# A nanobody against the FKBP-type domain of trigger factor

The nanobody in this study covered a patch of strands and loops on the FKBP-type PPIase domain of *Frankia alni* trigger factor. The surface was rich in leucine, isoleucine, alanine and glycine, offering both nonpolar side chains and exposed backbone. All structures and binding outcomes described here were predicted by computer, and none was measured.

Target: GDFVSLDLSAQADGKPIEGAEATGLSYEVGSGNLIEGLDEAIVGAADGESRTFTTELLAGDQAGQQAEVTATVRGVKEKELP

Starting nanobody: EVQLVESGGGLVQAGGSLGLSCSASGLISSHYEYGWYRQAPGKQREFVARIFLLLDARYADTVKGRFTISRDNAKNTVYLQMNSLKPEDTAVYYCSSTDTHGNTYWGQGTLVTVSS

The two are predicted to dock like this:
């Protein structure tokens, strides 16, 4: 699939999860390679659009808890090659 | 400048356990994904495990249920706990990290030998 740039953040119990924020992350849409639920949440999202989904944490001190993840699409981005 | 330094490798009997560490330093604040790869003599480097933020962890099918990746953000350290080790797990294990531009950084590796 296409590559997009994403901003991600996550909260659990209404508190930001330390170490669960990313900005400018390059992601291949449809790959399933980052977190469960992300591809479904961003399907059809326009440039600049934010989507929020709930997922179970699989890592960190809060593994096993539900977290709310917000993904903001920043458009199609590919690494330039010379 | 990014540096990744693996430690914890050694010789262990089959069925045993070993914990690896990867200490990360330098300009790593935007490194959201860390991983472990391994390379046995005469084989291609293969994926073992990766952790994305403190949200998600993934594993190669050959290690699921036996290996656990974790991360301590305060120490900038990534861990690989290896249990129920098999001779097939013998390899040089490499830590990796990935920046937001898709560039991958590698450590020098630590040797794990599992004797039968």
């Amino acid at each position: 699939g296409d590559f997009v740039s994403l901003d991600l953040s996550a909260q659990a119990d209404g508190k930001p999860i330390e170490g669960a924020e990313a900005t400018g992350l390059s992601y291949e849409v449809g790959s399933g390679n980052l977190i469960e639920g992300l591809d479904e949440a961003i399907v059809g999202a326009a440039d600049g659009e934010s989507r929020t989904f709930t997922t179970e944490l699989l890592a960190g001190d809060q593994a096993g808890q539900q977290a709310e993840v917000t993904a903001t699409v920043r458009g199609v981005k590919e690494k330039e090659l010379p | 400048e990014v540096q990744l330094v693996e430690s914890g490798g050694g010789l262990v009997q089959a069925g045993g356990s070993l914990g690896l560490s990867c200490s990360a330093s330098g300009l790593i604040s935007s490194h959201y994904e860390y991983g472990w790869y391994r390379q046995a003599p005469g084989k291609q480097r293969e994926f073992v495990a990766r952790i994305f933020l403190l949200l998600d962890a993934r594993y190669a099918d050959t290690v699921k249920g036996r290996f656990t990746i974790s991360r301590d953000n305060a120490k900038n350290t990534v861990y690989l706990q290896m249990n129920s080790l098999k001779p097939e797990d013998t390899a040089v294990y490499y830590c990796s990290s990935t920046d937001t531009h898709g560039n991958t950084y590698w450590g020098q590796g630590t040797l794990v030998t599992v004797s039968s």

Residues are numbered sequentially along each chain, rather than by an antibody convention. Initially, the binder's CDR2 made most of the contacts, with Phe52 against target Leu8, Leu25, Leu34 and Ile35. CDR1 and CDR3 met the strand around target Thr23. Each variant was made from, and compared with, the best design so far, called the baseline.

## A57L and H101R

With A57L in CDR2 and H101R in CDR3, predicted binding was reduced. Binder Ala57 had grazed target Leu58 and Ala59, while His101 had no stable contact. The variant could not be placed reliably, leaving the cause unclear, and the starting design remained the baseline.

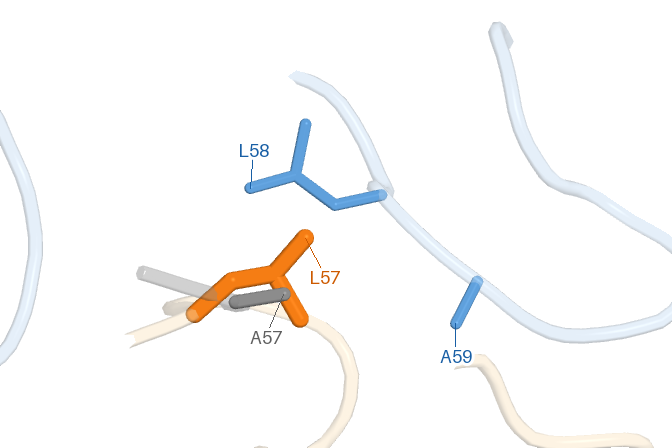
A57L beside target Leu58 and Ala59, with the old side chain gray, the new one orange and the target blue. Dashes in these pictures mark polar contacts in a single prediction; the text follows the consensus of the predictions, so the two can differ.

## L55Y and T100R

Combining L55Y and T100R gave a poorer predicted binder. Binder Leu55 had rested against target Ala20, Ile35 and Leu57, and Thr100 against target Gly24. Both replacements were larger, but no dependable pose showed how they sat. The pair was discarded.

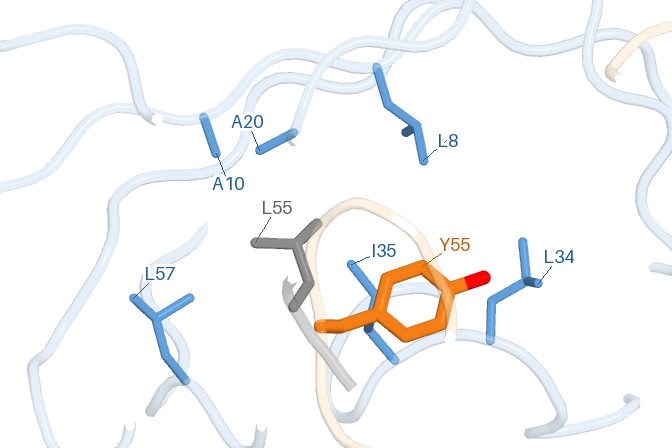
L55Y, overlaid on the earlier pose, near target Ala20, Ile35 and Leu57.

## R50F and R58K

Computed binding went down with R50F and R58K. Binder Arg50 had hydrogen-bonded to the backbone of target Asn33 and Leu34, and Arg58 to that of Gly32. Phenylalanine cannot donate such bonds and lysine offers fewer geometries, which may explain the loss, although the pose was uncertain. Both arginines stayed.

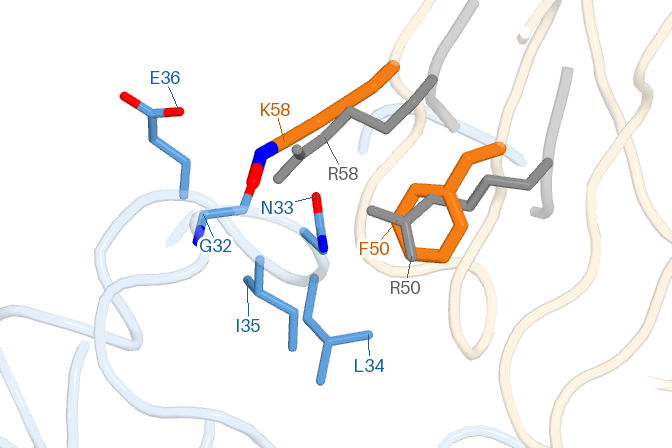
R50F and R58K beside target Gly32, Asn33 and Leu34.

## L54I and R58Y

The pair L54I and R58Y was predicted to be deleterious. Binder Leu54 had made a backbone hydrogen bond with target Gly19 and lain against Gly60. Branching next to that backbone, or losing the Arg58 bond to target Gly32, could have been responsible. No reliable pose emerged, and the baseline stood.

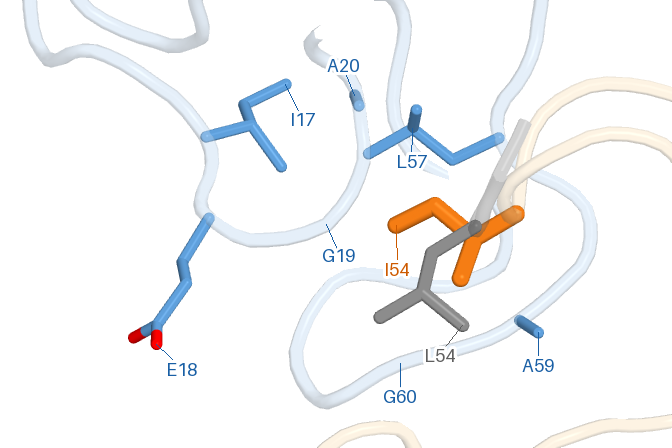
L54I near target Gly19, Ala20 and Gly60.

## S29D and T104P

Predicted binding improved with S29D in CDR1 and T104P in CDR3. Neither position held a stable target contact before or after, and binder Leu55 lost its packing against target Leu57. The contacts therefore did not explain the gain, though proline may have stiffened CDR3. This variant became the baseline.

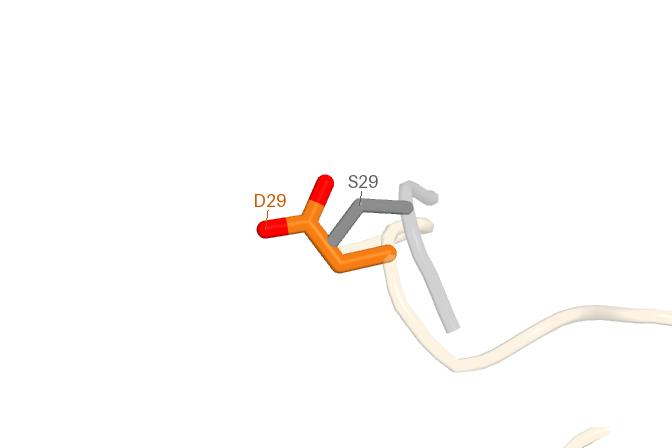
S29D, with no target residue close enough to be drawn.

## I51F and A57I

I51F with A57I made a much poorer predicted binder. Binder Ile51 had lain against target Ala59, which Ala57 also brushed. Enlarging both may have crowded this spot, but the model found no convincing arrangement to confirm it. Neither was kept.

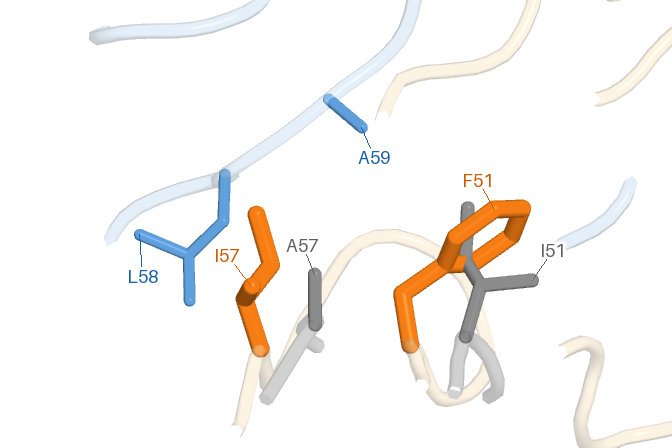
I51F and A57I beside target Leu58 and Ala59.

## F52Y and L54I

Computed binding fell sharply with F52Y and L54I. Binder Leu54 only skimmed the target in this baseline, whereas Phe52 sat among four aliphatic target side chains. A hydroxyl buried there would probably lack a hydrogen-bond partner. With the pose unresolved, this remained an inference, and the variant was dropped.

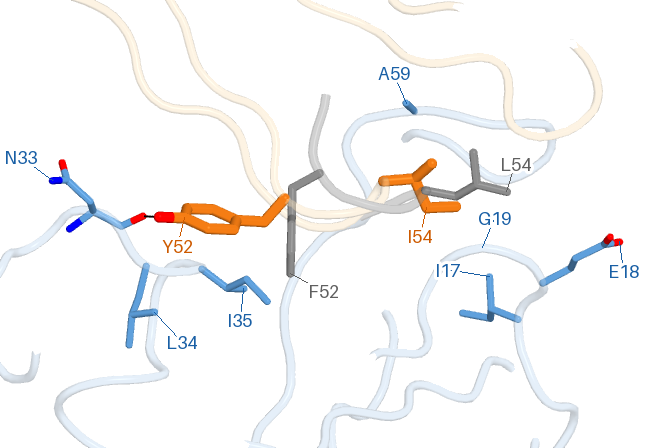
F52Y and L54I near target Gly19, Leu34 and Ile35.

## L54V and L55Y

Together, L54V and L55Y were predicted to be beneficial. Where binder Leu54 had made only glancing contact, Val54 packed against target Gly19, Ala20 and Leu57 and formed backbone hydrogen bonds with Leu58 and Ala59. Tyr55 kept the leucine's contacts with target Ala20, Ile35 and Leu58, added Ala10, Leu57 and Val69, and hydrogen-bonded to the Ala20 backbone.

Tyrosine plausibly suited a nonpolar pocket with backbone at its rim. Binder Arg50 lost its bond to target Leu34, and Leu53 its packing on Ala20 and Glu21. Both mutations were carried forward. Since L55Y had fared poorly alongside T100R, its context evidently mattered.

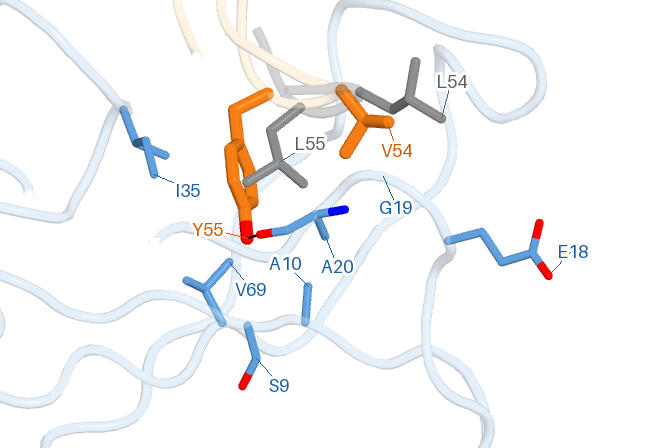
L54V and L55Y among target Ala10, Gly19, Ala20, Ile35 and Val69.

## F52Y and A57N

Predicted binding was greatly reduced by F52Y and A57N. Both introduced polar groups, one into the leucine-rich cluster around binder Phe52 and one beside target Leu58 and Ala59. No trustworthy pose was obtained. A second large loss involving Tyr52 cast suspicion on its hydroxyl, though it was never tested alone. The baseline was retained.

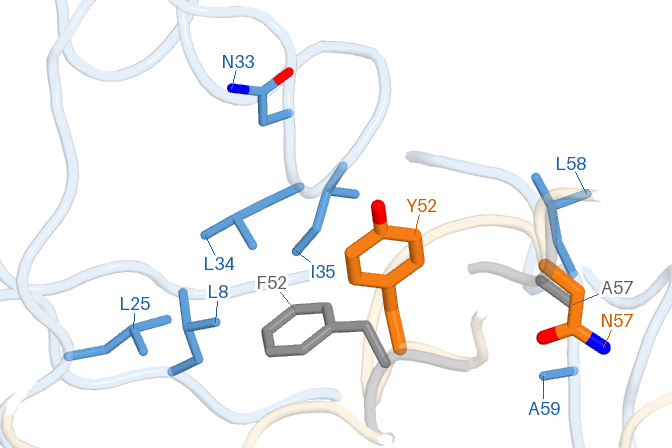
F52Y and A57N, overlaid on the earlier pose, near target Leu8, Leu25, Ile35 and Leu58.

## I51V and D56G

Computed binding declined with I51V and D56G. The shorter Val51 only grazed target Ala59, and Gly56 remained as peripheral as the aspartate. Binder Arg50 also lost its bond to target Asn33. Thinner packing or a looser CDR2 may have been the cause, and both mutations were set aside.

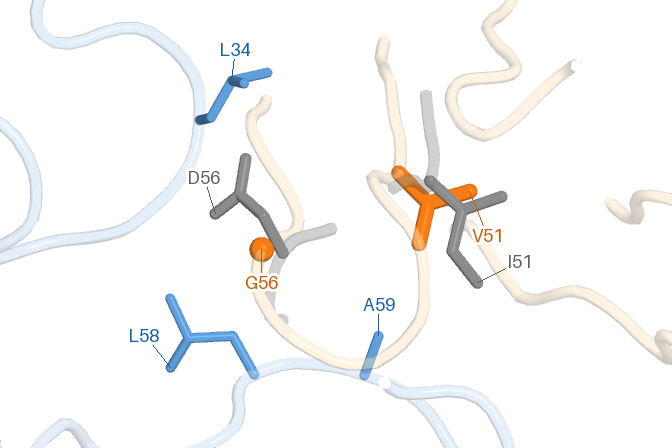
I51V and D56G near target Leu34, Leu58 and Ala59.

## I51M and L53N

I51M and L53N were predicted to be strongly deleterious. Methionine replaced the branched side chain that met target Ala59, and asparagine replaced a leucine lying loosely along target Gly19 to Ala22. Either might have unsettled CDR2, but the variant's placement was too uncertain to tell. The baseline did not change.

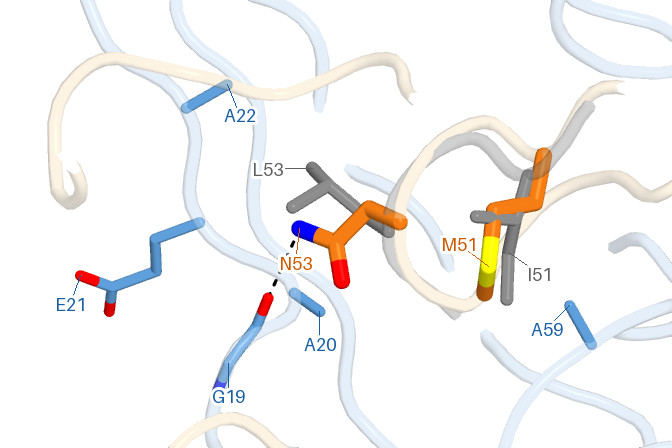
I51M and L53N near target Gly19 to Ala22 and Ala59.

## E33I and H101R

The variant carrying E33I in CDR1 and H101R was a better predicted binder. Binder Ile33 brushed target Leu34, where the glutamate had made no lasting contact, and Arg101 grazed target Ser26 as histidine had. Binder Leu53 regained target Ala20, while Val54 lost Gly19. These small shifts explained little, although both mutations made the binder less negative toward an acidic target. Both entered the baseline.

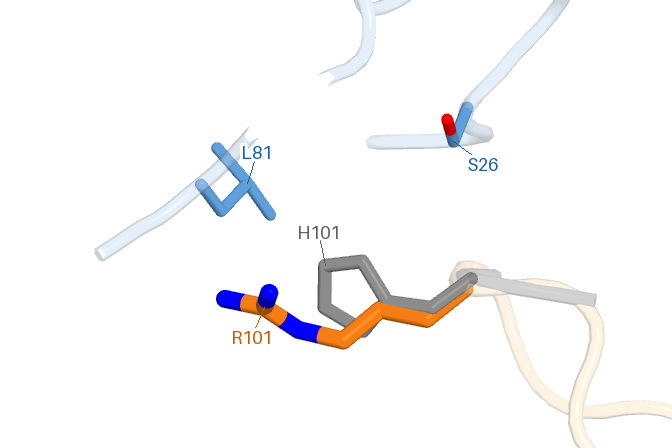
H101R near target Ser26 and Leu81.

## A57L and T100R

Computed binding went up with A57L and T100R. Binder Leu57 packed against target Leu58 and Ala59, which alanine had scarcely reached. Arg100 preserved the threonine's packing on target Gly24 and Leu25 and its backbone bond with Ser26, while adding a hydrogen bond to the Thr23 backbone.

Binder Val54 recovered target Gly19, although Leu53 lost Ala20 and Tyr55 lost its backbone bond with Leu58. The longer side chains apparently extended the interface at both edges, and both were kept. Each had earlier been part of an unsuccessful pair on the starting design.

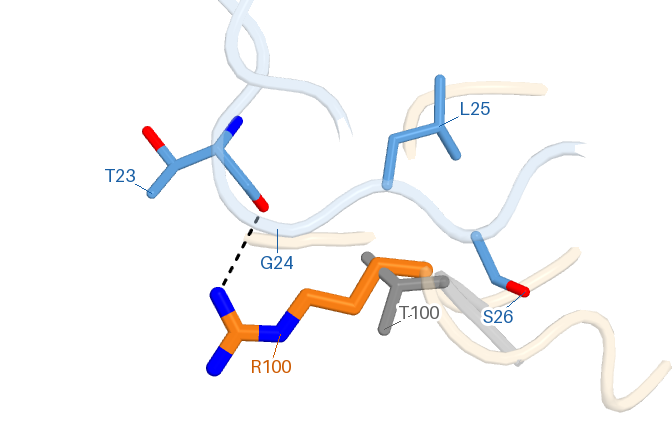
T100R along target Thr23, Gly24, Leu25 and Ser26.

## Y55L and R100S

Predicted binding was reduced with Y55L and R100S. Binder Leu55 still met target Ala20 and Ile35 but gave up Ala10, Leu57, Val69 and the hydrogen bond to Ala20. Ser100 lost target Thr23 and Gly24, and binder Ile51 and Leu57 both lost Ala59. Gains at binder Arg50, Leu53 and Val54 apparently did not compensate, so the baseline held.

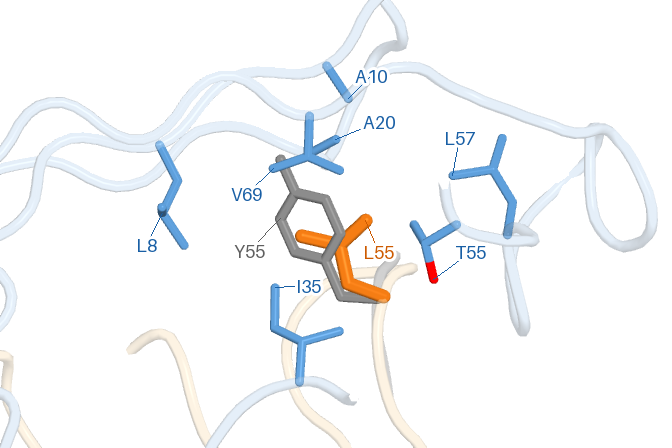
Y55L among target Ala10, Ala20, Ile35, Leu57 and Val69.

## V54N and Y55V

V54N with Y55V produced a far poorer predicted binder. Binder Asn54 hydrogen-bonded to the backbone of target Glu18 and Gly19, while Val55 took over the backbone bonds to Leu58 and Ala59. Valine did not reach target Ala10 or Val69, and binder Arg58 lost its packing on Asn33. The new contacts, including some at binder Arg50 and Leu53, seemingly could not offset an underfilled pocket. Neither mutation was adopted.

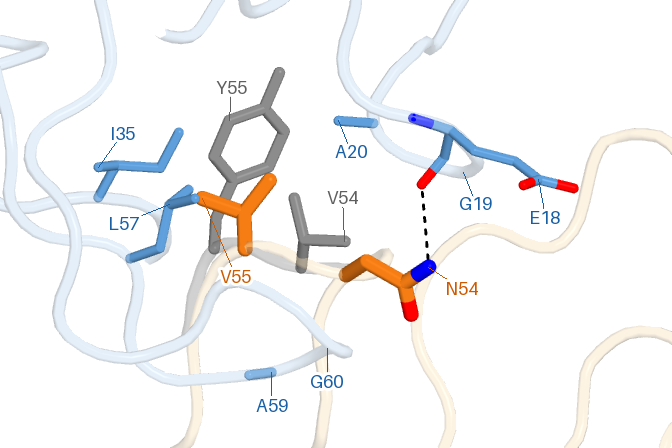
V54N and Y55V near target Glu18, Gly19, Ala20, Ile35 and Leu57.

## D56W and L57F

D56W and L57F were predicted to be deleterious. Unlike the peripheral aspartate, binder Trp56 packed against target Ile35, Thr55, Leu57, Leu58 and Val69 and bonded to the Glu56 backbone. Phe57 kept the leucine's partners. Binder Ile33 and Leu53 also gained packing, but Ile51 lost target Ala59, and Val54 lost Gly19 and Ala20. The added bulk may have displaced CDR2, and the baseline was kept.

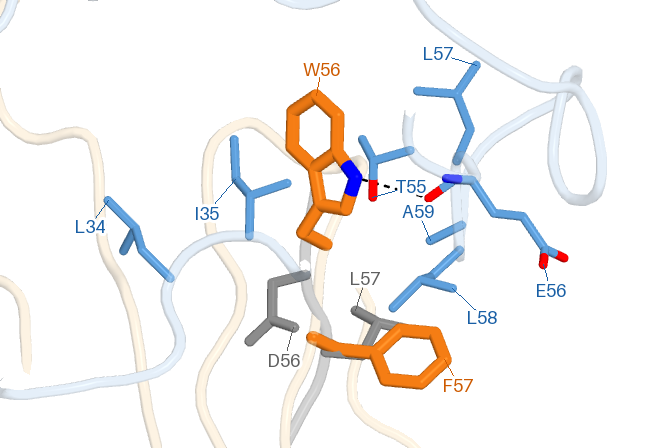
D56W and L57F near target Ile35, Glu56, Leu57, Leu58 and Ala59.

## The resulting design

The best design carried S29D, E33I, L54V, L55Y, A57L, T100R, H101R and T104P. It was a far better predicted binder than the start, with a modelled interface of moderate confidence.

Final nanobody: EVQLVESGGGLVQAGGSLGLSCSASGLIDSHYIYGWYRQAPGKQREFVARIFLVYDLRYADTVKGRFTISRDNAKNTVYLQMNSLKPEDTAVYYCSSTDRRGNPYWGQGTLVTVSS

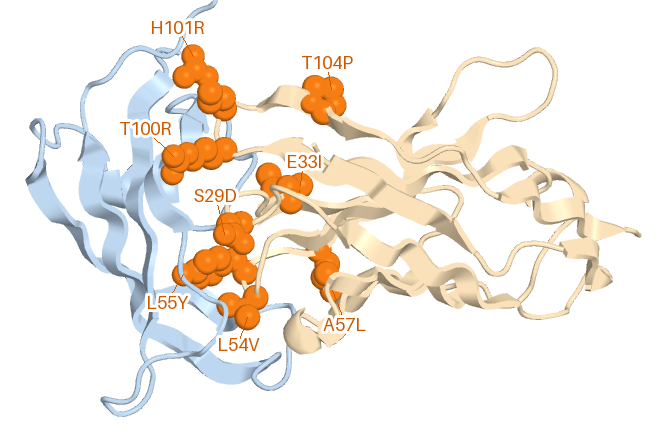
The final complex, with the target pale blue, the binder pale orange and the mutated side chains as orange spheres.

## What the target favored

The predictions favored a hydrophobic CDR2 core: Phe52 against target Leu8, Leu25, Leu34 and Ile35, and Tyr55 reaching Ala10 and Val69 while bonding to the Ala20 backbone. Around these, they favored aliphatic binder residues, with compact Val54 beside target Gly19 and Ala20, and Ile51 and Leu57 against Ala59.

Polar recognition relied on the target's backbone. Binder Arg50 and Arg58 bonded to the Gly32–Asn33 loop, while Tyr32 and Arg100 engaged Thr23.

The predictions discouraged a hydroxyl at binder position 52, a smaller residue in place of Tyr55, replacement of Ile51, Arg50 or Arg58, and paired aromatics at 56 and 57. Because every mutation was tested with a partner, these preferences were inferences, and several mutations fared differently when the partner and baseline changed.